Designing a minibinder against the PRC barrel domain of RimM

The surface covered by this binder lay on the PRC barrel domain of ribosome maturation factor RimM from Marinomonas sp. Its strands offered a hydrophobic patch of methionine, valine, leucine and proline, extended by aromatic residues from neighboring loops and accompanied by several glutamates and arginines. All effects on binding described here, like the structures behind them, were predicted by computation and not measured.

Target sequence: EGDYYWSQLEGLRVITKEGVLLGKVSQLMETGANDVIVVRACEGSFDREERLIPYAPGTYVLNIDLEQQEMVVDWDPEF

Starting binder, 78 residues: QPPRPVKIIVKLKSGATAPVDAEFDPDENEMRAPSPTFENGTEEEFVNWVIAVNKARRRLRLQGKVEDGEEVEVVLNN

Predicted structure:
Amino acid sequence: EGDYYWSQLEGLRVITKEGVLLGKVSQLMETGANDVIVVRACEGSFDREERLIPYAPGTYVLNIDLEQQEMVVDWDPEF
Amino acid sequence: QPPRPVKIIVKLKSGATAPVDAEFDPDENEMRAPSPTFENGTEEEFVNWVIAVNKARRRLRLQGKVEDGEEVEVVLNN
Repeated sequence: EGDYYWSQLEGLRVITKEGVLLGKVSQLMETGANDVIVVRACEGSFDREERLIPYAPGTYVLNIDLEQQEMVVDWDPEF
Repeated sequence: QPPRPVKIIVKLKSGATAPVDAEFDPDENEMRAPSPTFENGTEEEFVNWVIAVNKARRRLRLQGKVEDGEEVEVVLNN
């Protein structure tokens, strides 16, 4: 499914397509014409960084699984 | 300690600037962007802006100190 309430996404584990855990969704924000996901570090994550990821399902957000509480992204951990 | 305001200046390869107001939380050693805005640009410019903001925030956090009103300039490389 491509349509979610933003509150449903809060807390999801954010994992790259290569299997790297970046953190958990803290919130989504509007930046004007586009939205971003704020990802905060969690136990076991790649590093201690908070990062922004474009909220673009099909491009940067590859899969959202509310049952597993996971979001798979196409995002380099160094970005 | 109270969060400290920081301004991140992102220079796009077009030569335009896209400023981001942010806050550094010294207690959490975290950068927060309470109201980031990017309203004018291509999708590519938006993504590059996101990457630049992330790198600027990471750089400031790793320094371990942020002065009040500090401006950080980030130049996007292709």

The binder's first helix laid F46, V47, V50 and I51 across a patch that included target V36, L52, P54, Y60, W75 and F79. Farther along, binder N54 hydrogen-bonded to the backbone of target L52, and binder R57 and R61 formed salt bridges with target E50 and E49, respectively. The binder's third strand and the following loop ran past target R40, M29 and T31. Each variant was made from the best design so far, called the incumbent, and compared with it.

E30->L + W49->T gave a probable loss in predicted binding, so the starting design stayed. Binder E30 had formed a salt bridge with target R40, and binder W49 had rested against target T31. Neither replacement kept a steady contact. Binder F38 also lost its backbone hydrogen bond to target T31, although binder R32 gained a salt bridge with target E50. Removing either a charge or a broad aromatic face could have been costly, but this variant could not separate the two.

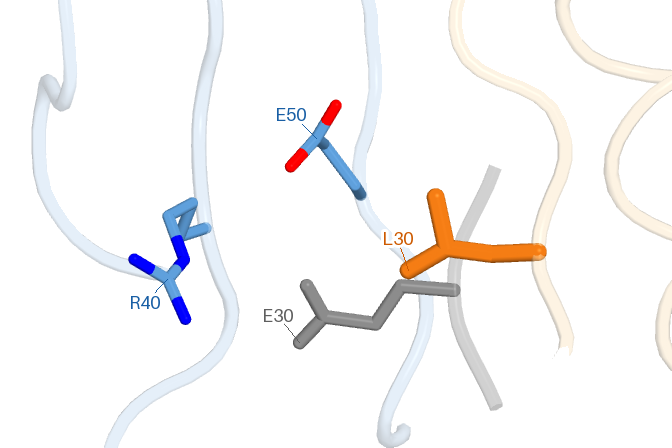
Binder E30->L near target R40 and E50, with the old side chain in gray, the new one in orange and target residues in blue. In every panel, a dashed line is a polar contact in that particular model; the text goes by what most predictions agree on, which may be fewer bonds.

With W49->T + K55->E, predicted binding was essentially unchanged, and neither mutation was kept. Binder position 49 again let go of target T31, while position 55 lost a marginal contact with target E78. The tryptophan therefore seemed dispensable here. The salt bridge from binder E30 to target R40 disappeared too, suggesting that its loss alone did not explain the previous result.

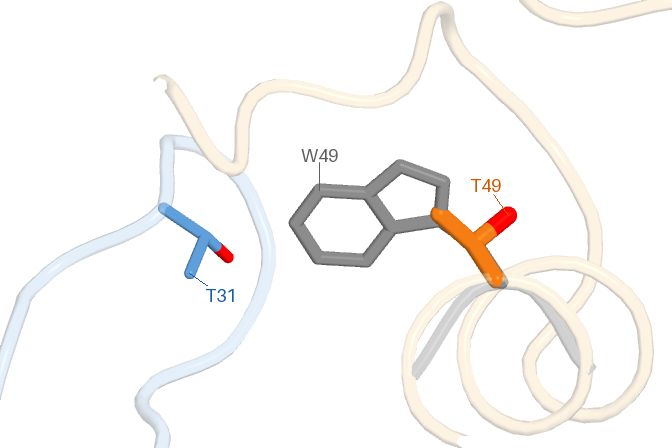
Binder W49->T beside target T31.

P5->R + Q63->S produced a predicted gain and became the incumbent. Position 5, on the binder's first strand, and position 63, on its helix, made no steady contact with the target before or after mutation. Elsewhere, binder R32 settled against target E50. The contacts offered no clear explanation, and neither mutation could be credited alone.

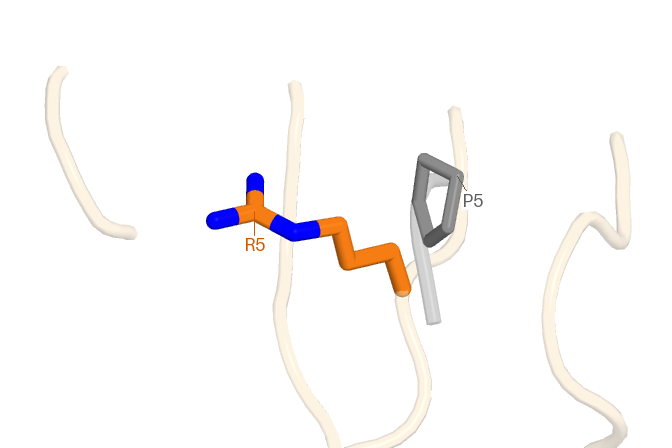
Binder P5->R, with no target residue near enough to be drawn.

M31->K was expected to make a weaker binder and was discarded. On the binder's third strand, methionine had only grazed target E50, whereas lysine made hydrogen bonds involving backbone atoms with target R40 and E50. Its neighbors rearranged: binder E30 exchanged its salt bridge with target R40 for other contacts with that residue, and binder R32 came off target E50. New polar contacts must repay the cost of shedding water, and these may have failed to do so.

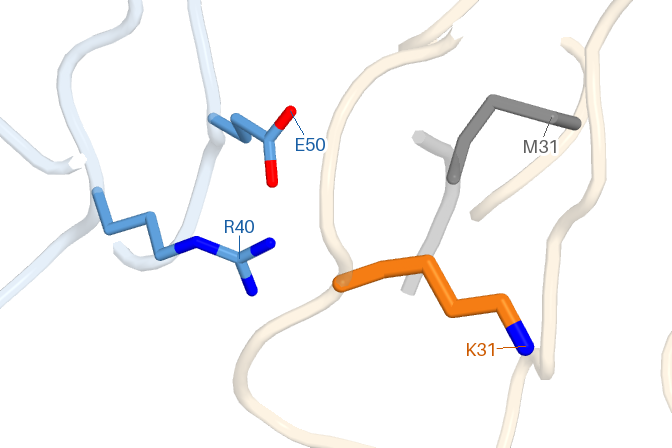
Binder M31->K with target R40 and E50, the old binder superimposed on the new pose.

L12->F + N29->D left predicted binding about the same, and the incumbent stood. Binder position 12, on the first strand, had no steady target contact in either form. On the third strand, binder D29 gained a salt bridge and a backbone hydrogen bond with target R48, where asparagine had made no lasting contact. However, binder F38 lost a backbone hydrogen bond to target A33, and binder W49 left target T31. These changes may have offset the complementary charge pairing.

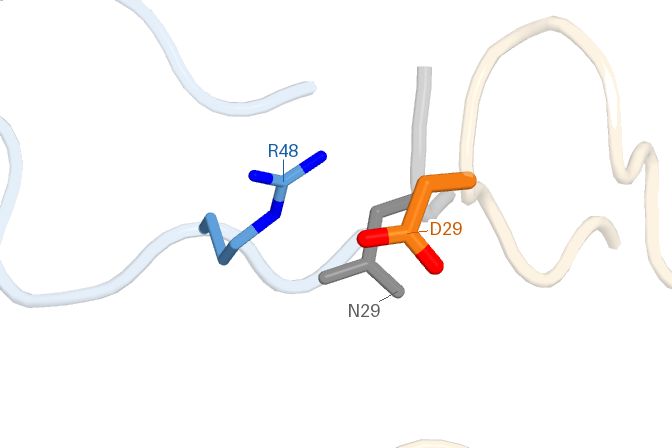
Binder N29->D beside target R48.

Predicted binding was reduced by R61->Y, which was not kept. The arginine on the binder's helix had both lain against target E49 and formed a salt bridge with it, while tyrosine merely brushed target R48 and E49. A rigid, neutral ring was probably a poorer partner for this loop glutamate than a flexible, positive side chain.

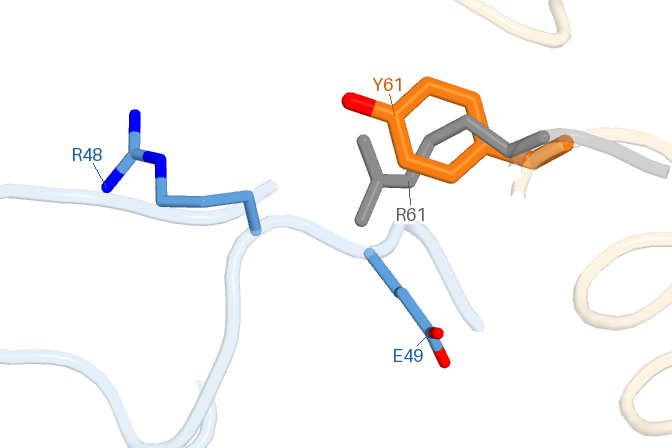
Binder R61->Y near target R48 and E49.

E39->T + R61->Y also brought a predicted loss, leaving the incumbent in place. Binder loop position 39 only skimmed target T31, G32 and A33 with either side chain. This time binder Y61 did pack against target R48 and E49, but the salt bridge was still missing. Although an effect of the loop mutation could not be excluded, the two tyrosine variants suggested that packing was no substitute for a polar interaction here.

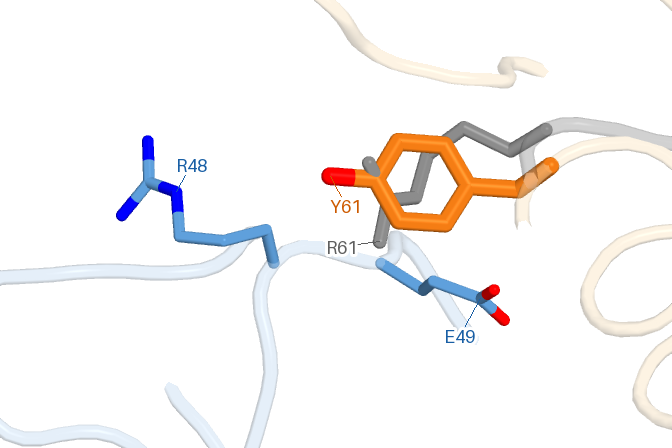
Binder R61->Y in the double mutant, with target R48 and E49.

R32->Y + P36->S made no appreciable difference to predicted binding and was set aside. Both positions lay on the binder's third strand. Tyrosine packed against target R40, removing a close approach of two positive charges. Serine, small and polar, gave up proline's packing on target M29 and L52 and made only glancing contacts. Relief of repulsion may have balanced the loss of hydrophobic contact, or both effects may have been small.

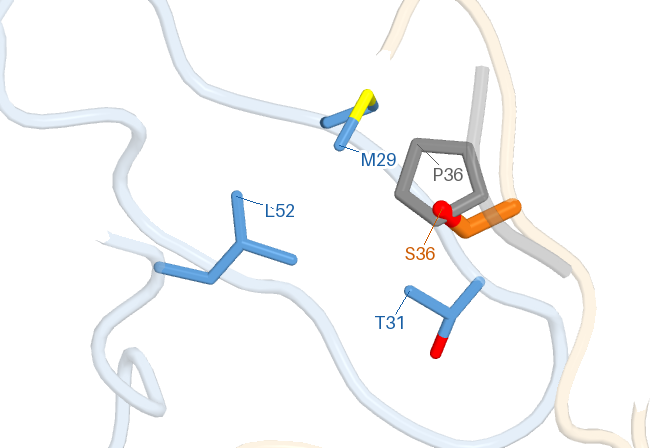
Binder P36->S with target M29, T31 and L52.

P36->F improved predicted binding and was carried forward. Phenylalanine kept proline's contacts with target M29 and L52 and also reached target T31, from which binder W49 withdrew. As the only mutation, it could take the credit, plausibly because its large nonpolar ring covered more of this mostly hydrophobic surface.

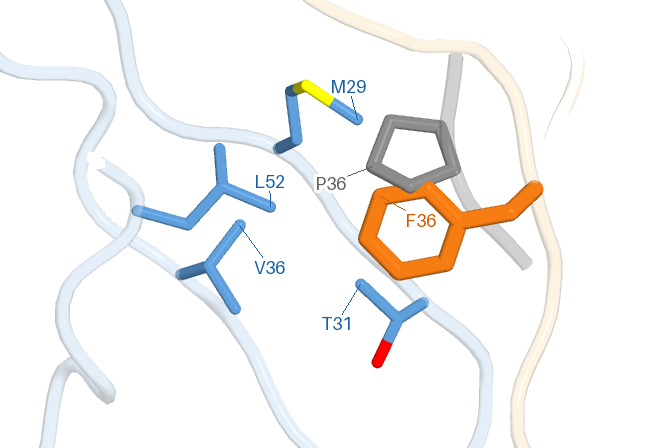
Binder P36->F among target M29, T31, V36 and L52.

F46->T + I51->V caused a large predicted loss and was rejected. In the incumbent's helix, F46 had nestled among target T31, N34, V36 and P54, while I51 had leaned on target W75 and F79. The variant could not be placed reliably on the target, so its contacts could not be read. Both mutations removed nonpolar bulk, and threonine added a hydroxyl group. Together they probably undermined the hydrophobic center of the interface, though their separate shares were unknown.

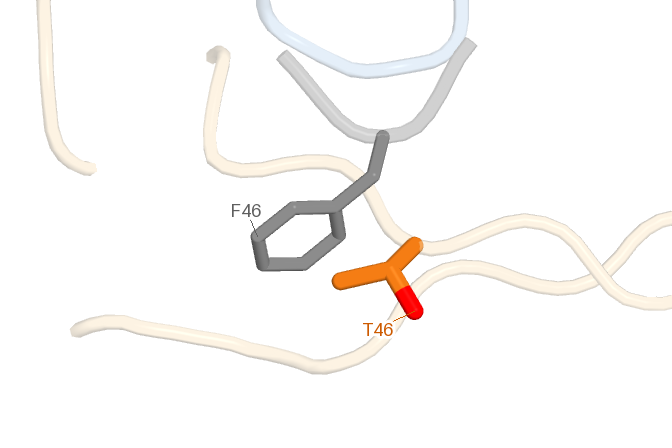
Binder F46->T, with the old binder superimposed on the new pose and no target residue near enough to be drawn.

The variant V47->M + K55->Y was expected to be a weaker binder, and the incumbent remained. On the binder's helix, methionine touched target Y60 and W75 just as valine had. Binder K55 had by now been resting on target F79, but tyrosine found no steady partner. Binder N54 also lost its packing on target F79, as did binder R61 on target E49. Loosening along this stretch of helix might explain the result, with either mutation as the cause.

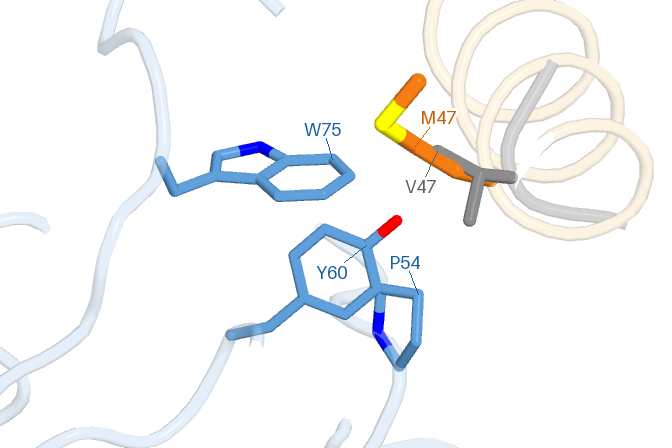
Binder V47->M near target P54, Y60 and W75.

A predicted gain followed K11->T + R57->M, making this the new incumbent. Position 11, on the binder's first strand, had no steady target contact before or after. On the helix, binder M57 gave up arginine's salt bridge and scarcely reached target E50. Meanwhile, binder W49 and V53 closed onto target L52, and binder F36 reached target V38. Added hydrophobic packing may have outweighed the lost charge pair, but neither mutation was tested alone.

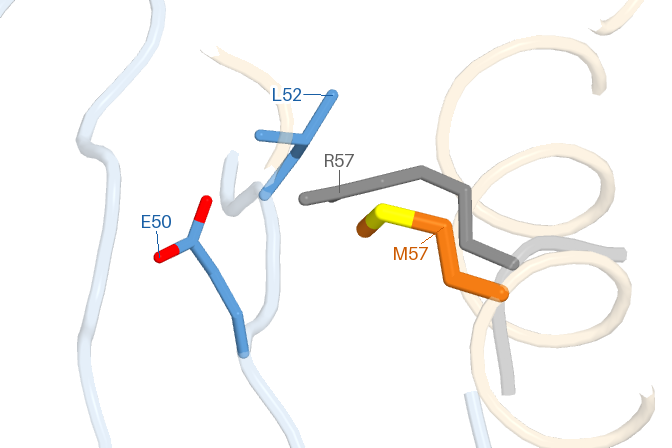
Binder R57->M with target E50 and L52.

Predicted binding improved with P34->I + F36->P, and both mutations were kept. On the binder's third strand, I34 only grazed target M29, much as proline had. The restored binder P36 held target M29 and T31 but surrendered the ring's contacts with target V36, V38 and L52. Binder F38 regained backbone hydrogen bonds with target T31 and A33, and binder E43 gained a hydrogen bond to target Y60. Moving the proline may have let the strand and loop sit more favorably. Since phenylalanine had earlier beaten proline, either the preference at position 36 depended on its surroundings or the isoleucine more than compensated.

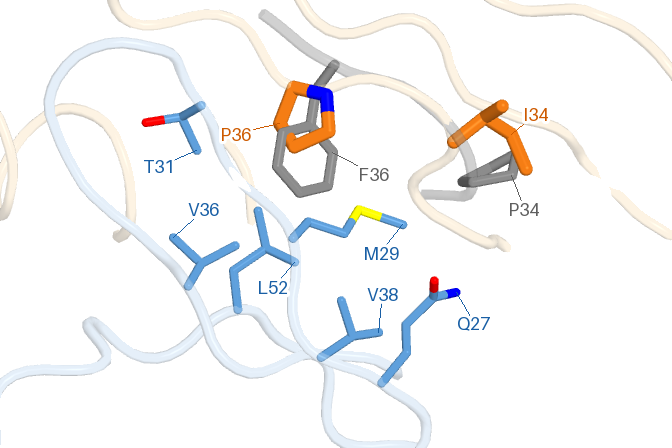
Binder F36->P and P34->I with target Q27, M29, T31, V36, V38 and L52.

After R61->N, predicted binding was about level, so arginine was retained. Asparagine still lay against target E49 and replaced the salt bridge with a hydrogen bond, while removing a positive charge from beside target R48. Set against the tyrosine variants, this suggested that the position needed a polar interaction with the glutamate, though not necessarily a charge.

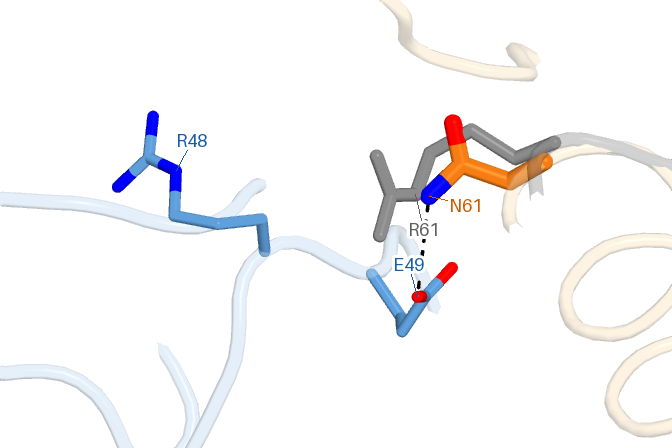
Binder R61->N near target R48 and E49.

The best design overall carried P5->R + K11->T + P34->I + R57->M + Q63->S, with position 36 back at its original proline. Its interface was modelled with confidence, and it was expected to be a far stronger binder than the starting design.

Final binder: QPPRRVKIIVTLKSGATAPVDAEFDPDENEMRAISPTFENGTEEEFVNWVIAVNKAMRRLRLSGKVEDGEEVEVVLNN

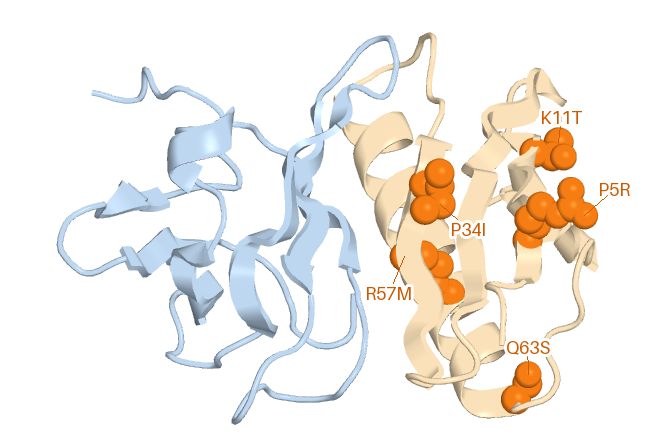
The whole final complex, with the target in pale blue, the binder in pale orange and side chains that differ from the start as orange spheres.

Taken together, the predictions favored a binder helix with hydrophobic F46, V47, V50 and I51 covering the target's patch around P54, Y60, W75 and F79, and with binder N54 bonded to the backbone of target L52. At binder position 61 they favored arginine or asparagine as a polar partner for target E49. They also favored a nonpolar residue at binder position 36, proline or phenylalanine according to context, against target M29 and T31, and the best design paired the backbone of binder F38 with target T31 and A33. The salt bridges to target R40 and E50 appeared negotiable. The changes to avoid were shrinking binder F46 and I51 together, placing tyrosine at binder position 61 or lysine at 31, and combining V47->M with K55->Y.